Researcher: An arginine on a helix, next to a strand where acidic and hydrophobic side chains alternate, marks this site on bacterial acylphosphatase. The binder is a nanobody, and numbering is sequential along each chain.

Target: MSTDGKTIRVVIRGRVQGVSYRAWTKKQADRHGVAGWVRNLPDRTVEALFSGPAEAVDALLAACRRGPFAARVDGIEVSEEAEPAPGAGFNIRA

Starting nanobody: DVQLVESGGGLVQPGGSLRLSCAASGRTFTILMMGWFRQAPGKAREFVVAINFLGGTSDAVSLEGRFTISRDNAKNTVYLQINSLRPEDTAVYYCASSRFWSRTGYDLPSEYSYWGQGTLVTVSS

Folding the sequences together gives this model.
Amino acid sequence: MSTDGKTIRVVIRGRVQGVSYRAWTKKQADRHGVAGWVRNLPDRTVEALFSGPAEAVDALLAACRRGPFAARVDGIEVSEEAEPAPGAGFNIRA
Amino acid sequence: DVQLVESGGGLVQPGGSLRLSCAASGRTFTILMMGWFRQAPGKAREFVVAINFLGGTSDAVSLEGRFTISRDNAKNTVYLQINSLRPEDTAVYYCASSRFWSRTGYDLPSEYSYWGQGTLVTVSS
Repeated sequence: MSTDGKTIRVVIRGRVQGVSYRAWTKKQADRHGVAGWVRNLPDRTVEALFSGPAEAVDALLAACRRGPFAARVDGIEVSEEAEPAPGAGFNIRA
Repeated sequence: DVQLVESGGGLVQPGGSLRLSCAASGRTFTILMMGWFRQAPGKAREFVVAINFLGGTSDAVSLEGRFTISRDNAKNTVYLQINSLRPEDTAVYYCASSRFWSRTGYDLPSEYSYWGQGTLVTVSS
């Protein structure tokens, strides 16, 4: 029995807006069973919340380093989030 | 917050080997990079080697591959294996961790969020 769920806030920098990064991230999150959200920020970064089993969140984070074909990921920052996002599934936010 | 504790330093003879440990505790799941730096007396802190959250490693070319980083995720510990020790390797060795990963910034001290207190390695006969 596992008790090792994980919730992280992530900021992704690089050529990551206008390259289908959010849609790609949602597809990856759905595949890994990770809840949360992803959105563009005004400073041209992408922000996300990943919540789920620790191994699944780690796999999603590894995928985010690669990103979709047209993206170039130059940096990733993580921080701890105290509460999981409410609701199920993974959504793109405005 | 992440706390880092180095151990394994000491006095060794030239040509010897030494293995340093760095145990991480606290919010360790936020760690995206860990690295080793060293500082000899009167010198700037110098990059030695780093490992990222995918297991990829990078080392300082000037150290000629004598320094190898490894990781034991179950123990939240990284190790620095130092081979073919030379007197110029005498320094305080620091473990550092970062909640940032960057493609090219792994050798910059400013990219690391948390630091250990250091462990002294002395190489002399």

How do they fit together?

Modeller: Every structure here, and every gain, loss or neutral effect, is a computed estimate rather than a measurement. The nanobody's CDR3 pairs backbone to backbone with the target strand running through Asp74, Ile76 and Val78. CDR1 lies toward the target's Glu80, and CDR2 meets the helix bearing Leu61, Ala62 and that arginine, Arg65. Each mutation is made on the template, meaning the best design so far.

Researcher: What does leucine in place of Thr30, in CDR1, do?

Modeller: The design is predicted to bind far more tightly and becomes the template. Threonine only grazes the target's Val78, Ser79 and Glu80, whereas leucine settles against Val78 and Ser79. The binder's Trp101 also gains contact with the target's Asp74. The longer, nonpolar side chain probably covers surface that threonine leaves exposed.

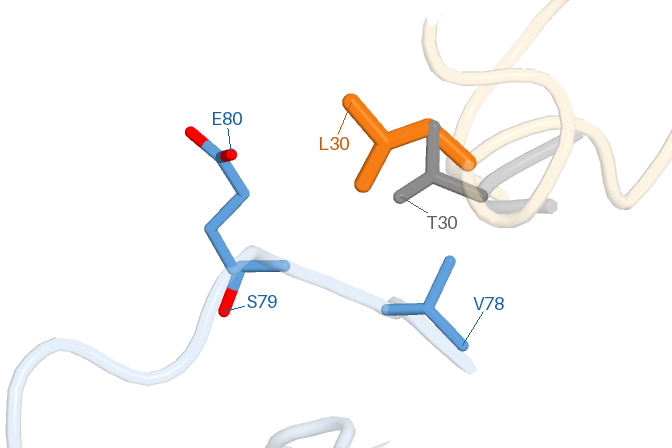
Leucine (orange) in place of Thr30 (gray), with the target's Val78, Ser79 and Glu80 in blue. The close-ups each come from a single predicted structure, whose polar contacts are dashed; the text follows the consensus of the predictions, so the two can differ.

Researcher: And arginine in place of Leu32, in the same loop?

Modeller: It is predicted to bind far worse. Leucine rests on the target's Ile76 and Val78, both hydrophobic. The variant has no reliable docked structure, so its contacts are unknown, but a long, charged side chain would plausibly be costly to bury there.

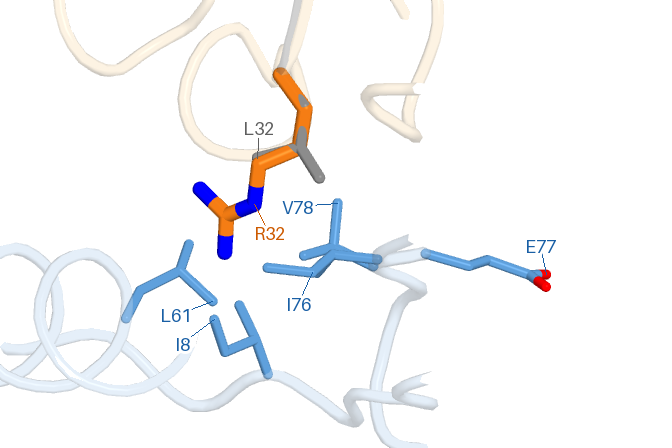
Arginine in place of Leu32, overlaid on the earlier design's pose, near the target's Leu61, Ile76 and Val78.

Researcher: How does aspartate in place of Asn52, in CDR2, fare?

Modeller: The modelled interface improves, and this is the new template. Neither side chain touches the target consistently, though the neighboring Phe53 firms up its contact with the target's Arg65. A negative charge near that arginine may help, but the contacts do not establish the cause.

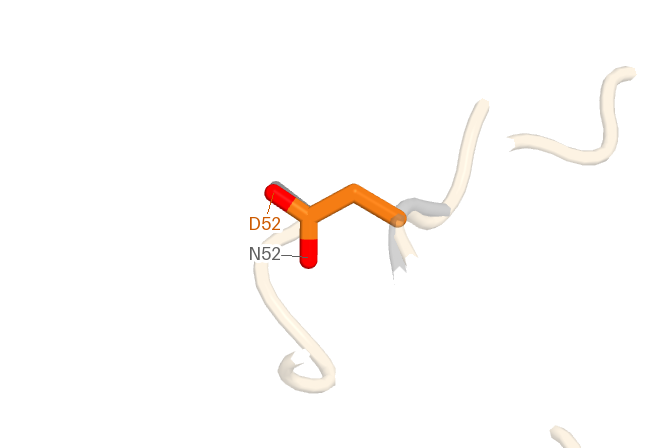
Aspartate in place of Asn52, with no target residue near enough to be drawn.

Researcher: What about serine in place of Phe29, in CDR1?

Modeller: That is predicted to be neutral, so the template stands. The phenyl ring lies against the target's Ile8 and Glu80, while serine touches Lys6 instead. Giving up so large a side chain at no clear cost suggests the ring contributes little.

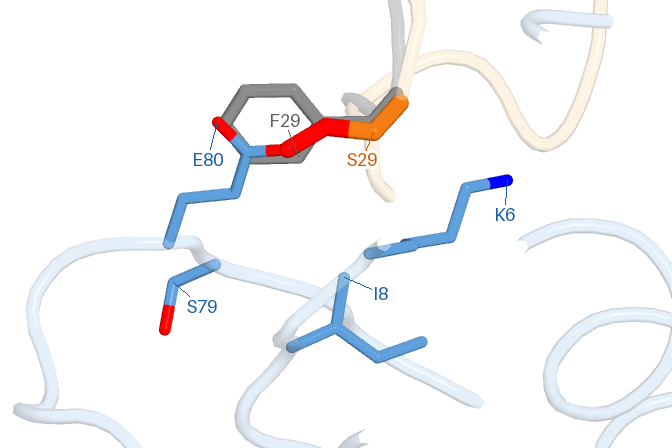
Serine in place of Phe29, beside the target's Lys6, Ile8 and Glu80.

Researcher: What happens with leucine in place of Phe53, in CDR2?

Modeller: The design is predicted to bind more weakly. In the template, phenylalanine spans the target's Leu61, Arg65 and Ile76, and leucine keeps only Leu61. The binder's Asp52 gains a salt bridge to Arg65, but its Phe29 loses Glu80 and its Leu30 loses Val78 and Ser79. A flat ring may suit the space between helix and strand better than a branched chain.

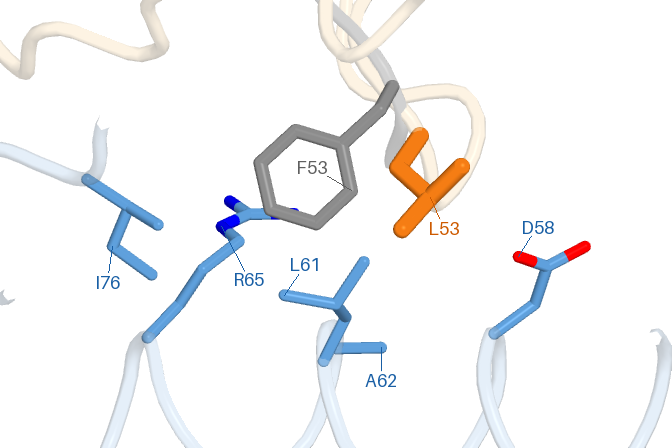
Leucine in place of Phe53, with the target's Leu61, Arg65 and Ile76.

Researcher: And tryptophan in place of Phe53?

Modeller: By the score it is level with the template, which stays. The indole holds the target's Leu61 and Arg65, though not Ile76. Asp52 again bridges to Arg65, and the binder's Arg103 no longer sits close to that like charge. Aromatic rings can lie favorably along an arginine, which may be what tryptophan preserves.

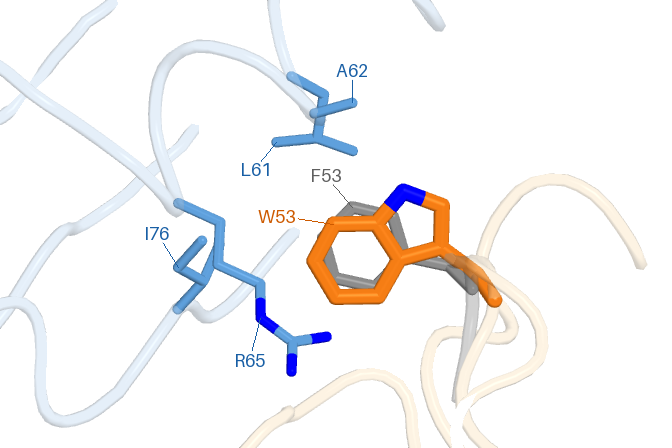
Tryptophan in place of Phe53, with the target's Leu61, Ala62, Arg65 and Ile76.

Researcher: What comes of alanine in place of Leu32?

Modeller: It is predicted to be strongly deleterious. Alanine's methyl group hardly reaches the target's Ile76 and Val78, probably leaving a gap where leucine sits. The binder's Asp52 pairs with Arg65 and its Arg103 moves clear of that arginine, but these favorable shifts do not compensate.

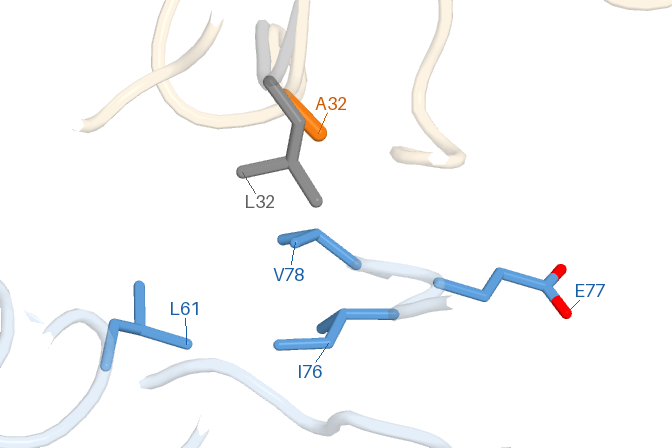
Alanine in place of Leu32, near the target's Ile76 and Val78.

Researcher: How about glutamate in place of Leu32?

Modeller: This design is far inferior by the score. As with arginine, no trustworthy binding pose emerges. Since charges of both signs give this result, the likely problem is setting any charged group against the target's nonpolar Ile76 and Val78.

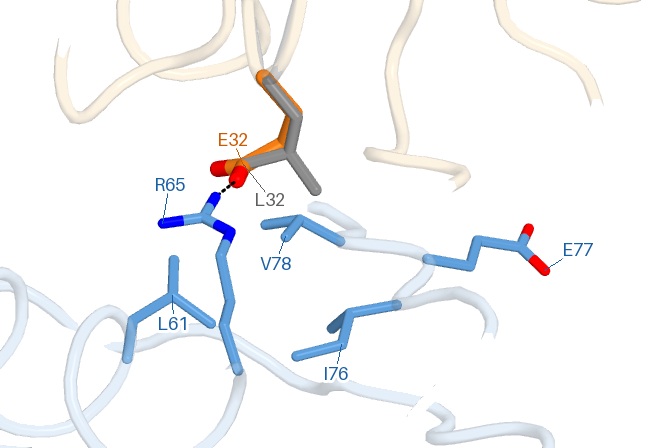
Glutamate in place of Leu32, with the target's Leu61, Arg65, Ile76 and Val78.

Researcher: What does histidine in place of Leu30 do?

Modeller: The modelled interface deteriorates. Histidine meets the target's Glu80 and abandons leucine's contacts with Val78 and Ser79. The binder's Arg27 and Arg99 also lose close packing against Glu80 and Glu77, respectively. Taken with threonine, this suggests the position prefers a nonpolar side chain that can rest on Val78.

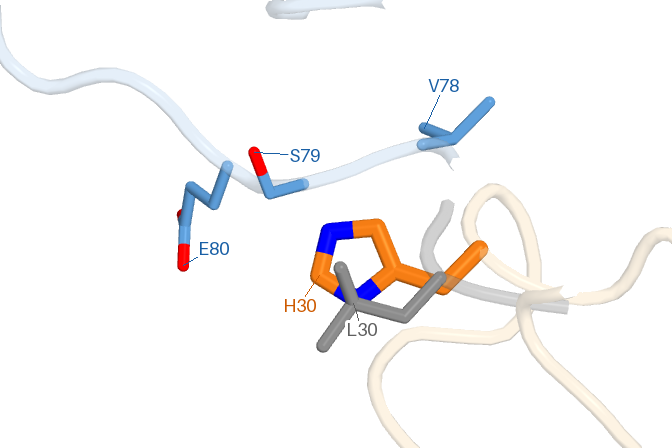
Histidine in place of Leu30, beside the target's Val78, Ser79 and Glu80.

Researcher: In CDR3, what about asparagine in place of Arg99?

Modeller: It is predicted to bind about as well, and is not carried forward. Arginine's packing and salt bridge with the target's Glu77 disappear, but the hydrogen bonds to the backbone of Val78 survive. The binder's Arg103 also gains contact with the target's Arg72. The backbone bonds may matter more here than the charge.

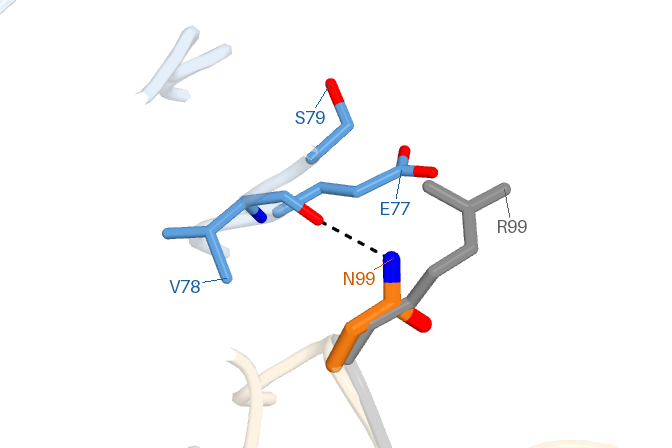
Asparagine in place of Arg99, along the target's Glu77, Val78 and Ser79.

Researcher: And threonine in place of Ser102, also in CDR3?

Modeller: The modelled interface is essentially unchanged in quality, so serine stays. Serine skims the target's Asp74 and Gly75, and threonine does the same while brushing Arg13. The binder's Arg103 again picks up Arg72. The added methyl group seems to find little to bury against.

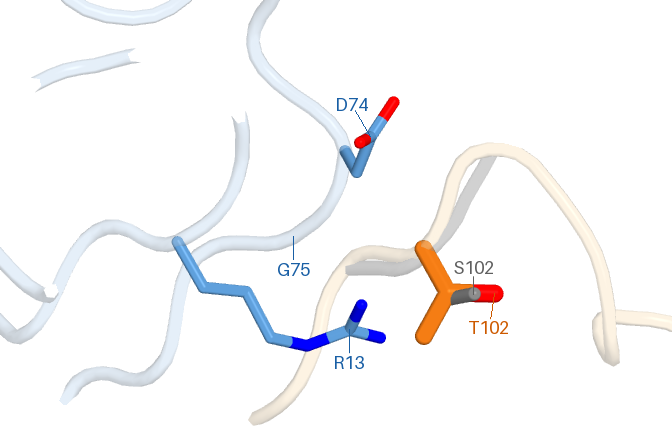
Threonine in place of Ser102, near the target's Arg13, Asp74 and Gly75.

Researcher: What is the effect of proline in place of Arg27, in CDR1?

Modeller: The mutation is predicted to be neutral and is left behind. Arginine lies against the target's Glu80 and forms a salt bridge with it, whereas proline makes no lasting contact. Ion pairs at the rim of an interface compete with water, which could explain why this one appears dispensable.

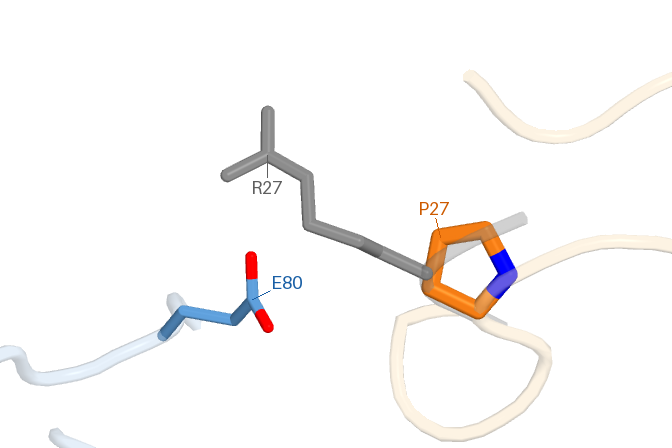
Proline in place of Arg27, with the target's Glu80.

Researcher: How does alanine in place of Leu54, in CDR2, turn out?

Modeller: It is predicted to bind about as tightly, so the template keeps leucine. Leucine covers the target's Ala62 and Arg65, which alanine only brushes. Other binder residues adjust: Phe53 reaches Ala62, Leu32 reaches Glu77, Asp52 bridges to Arg65 and Arg103 moves away from it, while Phe29 loses Ile8. These shifts may offset the missing bulk.

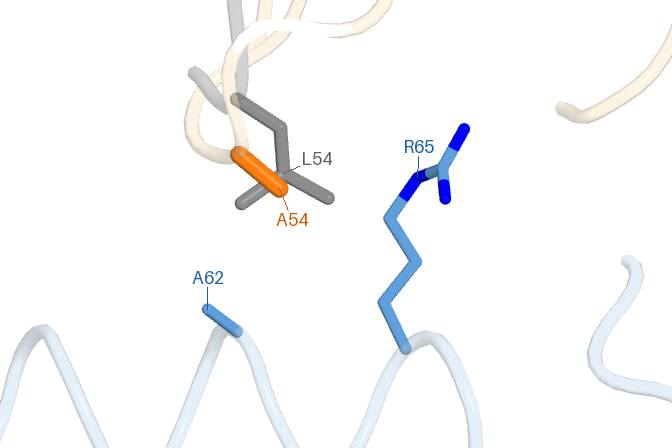
Alanine in place of Leu54, beside the target's Ala62 and Arg65.

Researcher: What about leucine in place of Trp101, in CDR3?

Modeller: That design is predicted to bind worse. Tryptophan stretches across the target's Arg65, Val73, Asp74, Gly75 and Ile76. Leucine retains just Arg65 and the backbone hydrogen bond to Ile76. CDR1 shifts around the target's Glu80, with Arg27 trading its packing and salt bridge for a bond to the backbone, and Leu30 making contact as Phe29 lets go. Asp52 bridges to Arg65. The likeliest cause is the lost breadth of the indole, which can lie close to the strand at a glycine.

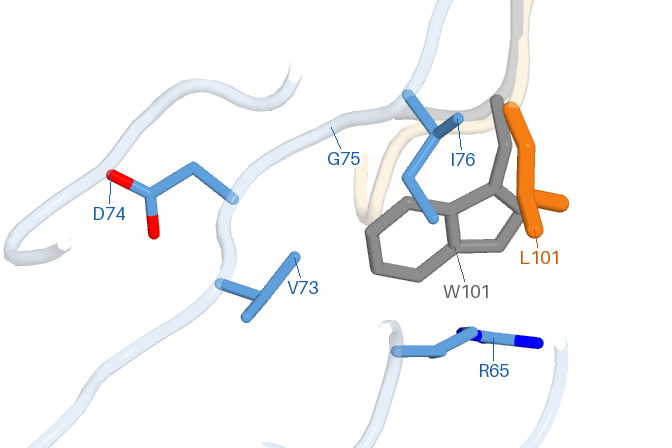
Leucine in place of Trp101, with the target's Arg65, Val73, Asp74, Gly75 and Ile76.

Researcher: And proline in place of Leu32?

Modeller: It is predicted to bind much more weakly. Proline keeps the target's Val78 but loses Ile76. Although Asp52 bridges to Arg65, CDR1 loosens: Arg27 loses its packing with Glu80, Phe29 with Ile8, and Leu30 with Ser79. Besides having a shorter reach, proline constrains the backbone and may distort the loop.

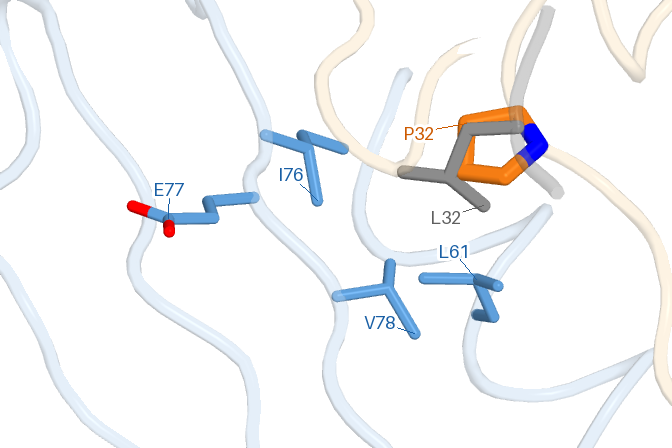
Proline in place of Leu32, near the target's Ile76, Glu77 and Val78.

Researcher: What does glutamate in place of Phe53 give?

Modeller: The mutation is predicted to be deleterious. Glutamate forms a salt bridge with the target's Arg65, as does Asp52, and the binder's Arg103 leaves Arg65 and touches Arg72. However, the ring's packing against Leu61, Arg65 and Ile76 is gone, and Trp101 loses its packing with Ile76 too. Matching the arginine's charge apparently cannot replace an aromatic surface.

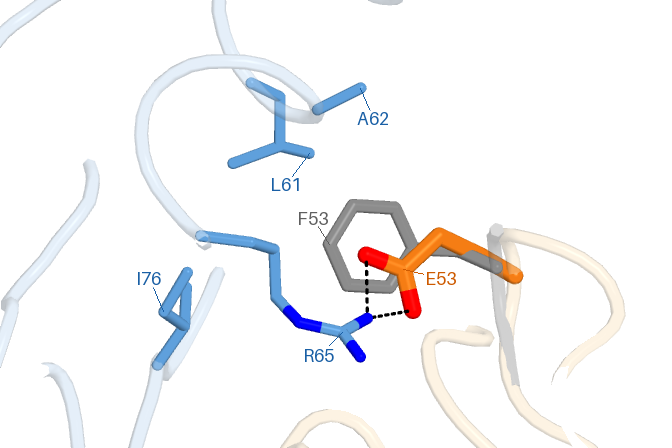
Glutamate in place of Phe53, with the target's Leu61, Arg65 and Ile76.

Researcher: How does valine in place of Leu32 compare?

Modeller: It is inferior by the score, though less severely than the other substitutions here. Valine holds the target's Val78 but falls short of Ile76. Elsewhere, Phe53 gains Ala62, Asp52 pairs with Arg65, and Arg103 draws away from that arginine. Being hydrophobic seems insufficient without leucine's length and shape.

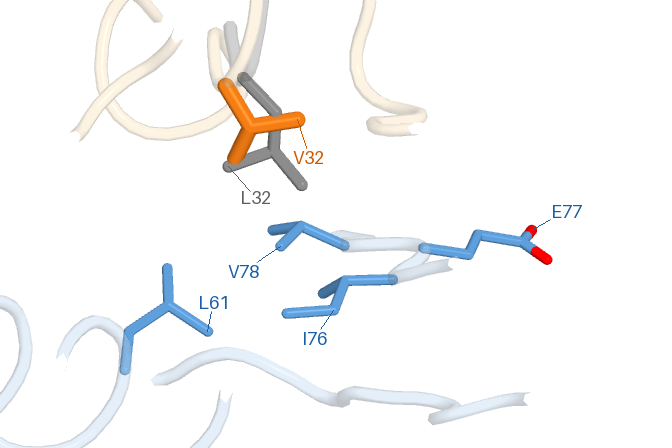
Valine in place of Leu32, with the target's Leu61, Ile76 and Val78.

Researcher: What about tyrosine in place of Phe29?

Modeller: It is predicted to bind neither better nor worse, and the template is unchanged. Tyrosine keeps the target's Ile8, adds Lys6, and exchanges packing against Glu80 for a hydrogen bond to it. That bond may merely replace one with water. With serine also neutral, the position looks permissive.

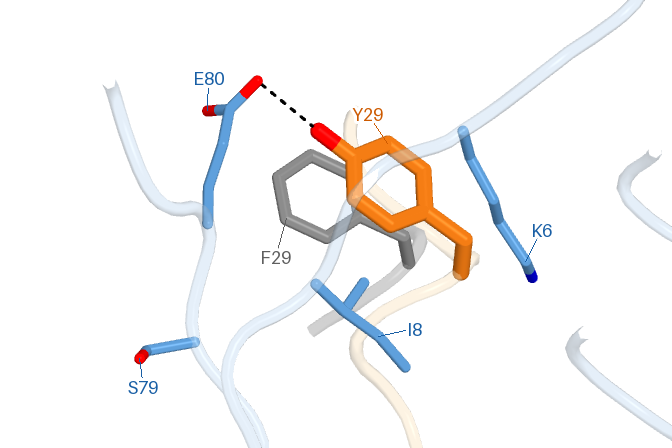
Tyrosine in place of Phe29, beside the target's Lys6, Ile8 and Glu80.

Researcher: And arginine in place of Phe100, in CDR3?

Modeller: This is predicted to be beneficial, and it becomes the template. Phenylalanine simply leans on the target's Glu77. Arginine maintains that contact and adds a salt bridge, so it plausibly complements the acidic side chain in a way the phenyl ring cannot.

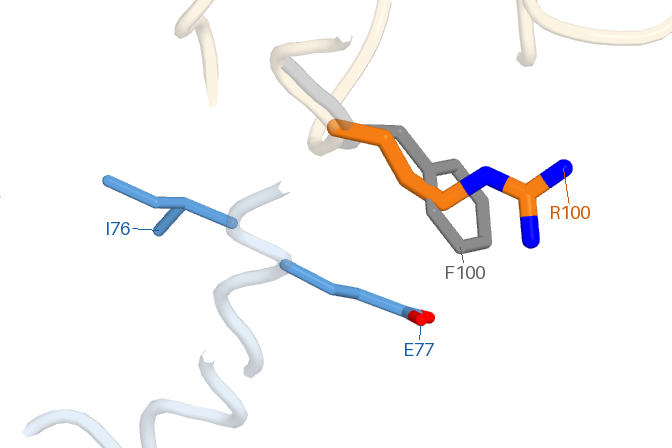
Arginine in place of Phe100, with the target's Ile76 and Glu77.

Researcher: Which design is best overall?

Modeller: That last template, with leucine in place of Thr30, aspartate in place of Asn52 and arginine in place of Phe100. It is predicted to bind far better than the starting nanobody, and its interface is modelled with confidence.

Final nanobody: DVQLVESGGGLVQPGGSLRLSCAASGRTFLILMMGWFRQAPGKAREFVVAIDFLGGTSDAVSLEGRFTISRDNAKNTVYLQINSLRPEDTAVYYCASSRRWSRTGYDLPSEYSYWGQGTLVTVSS

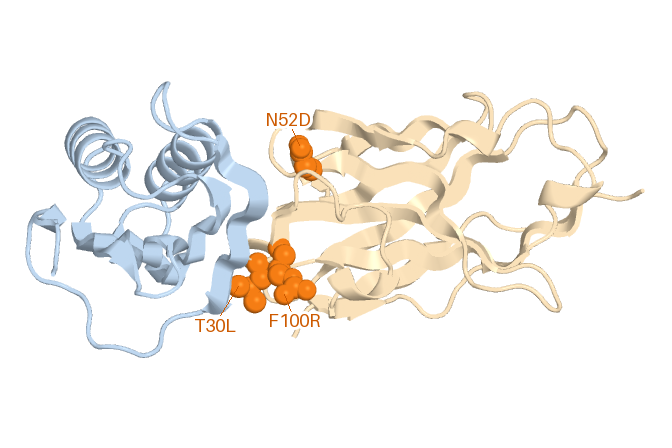
The whole final complex, with the target in pale blue, the binder in pale orange and the side chains that differ from the start as orange spheres.

Researcher: So what does this target want from a binder?

Modeller: The predictions favor hydrophobic side chains of the right reach along its strand. Leucine at binder position 32 covers the target's Ile76 and Val78, and leucine at 30 extends the cover to Ser79. Between strand and helix they favor aromatic rings: phenylalanine or tryptophan at 53 against Leu61 and Arg65, and tryptophan at 101 from Arg65 across Gly75. The binder's residues 99, 101 and 103 pair with the strand's backbone, although the value of that pairing is not tested directly.

Charge is favored selectively, with arginine at 100 facing the target's Glu77 and aspartate at 52, whose role is unclear. Positions 27, 29, 54, 99 and 102 tolerate the individual mutations tried. The predictions argue against charge, proline or a shorter side chain at 32, threonine or histidine at 30, and giving up the ring at 53 or 101, even when a salt bridge is gained in exchange.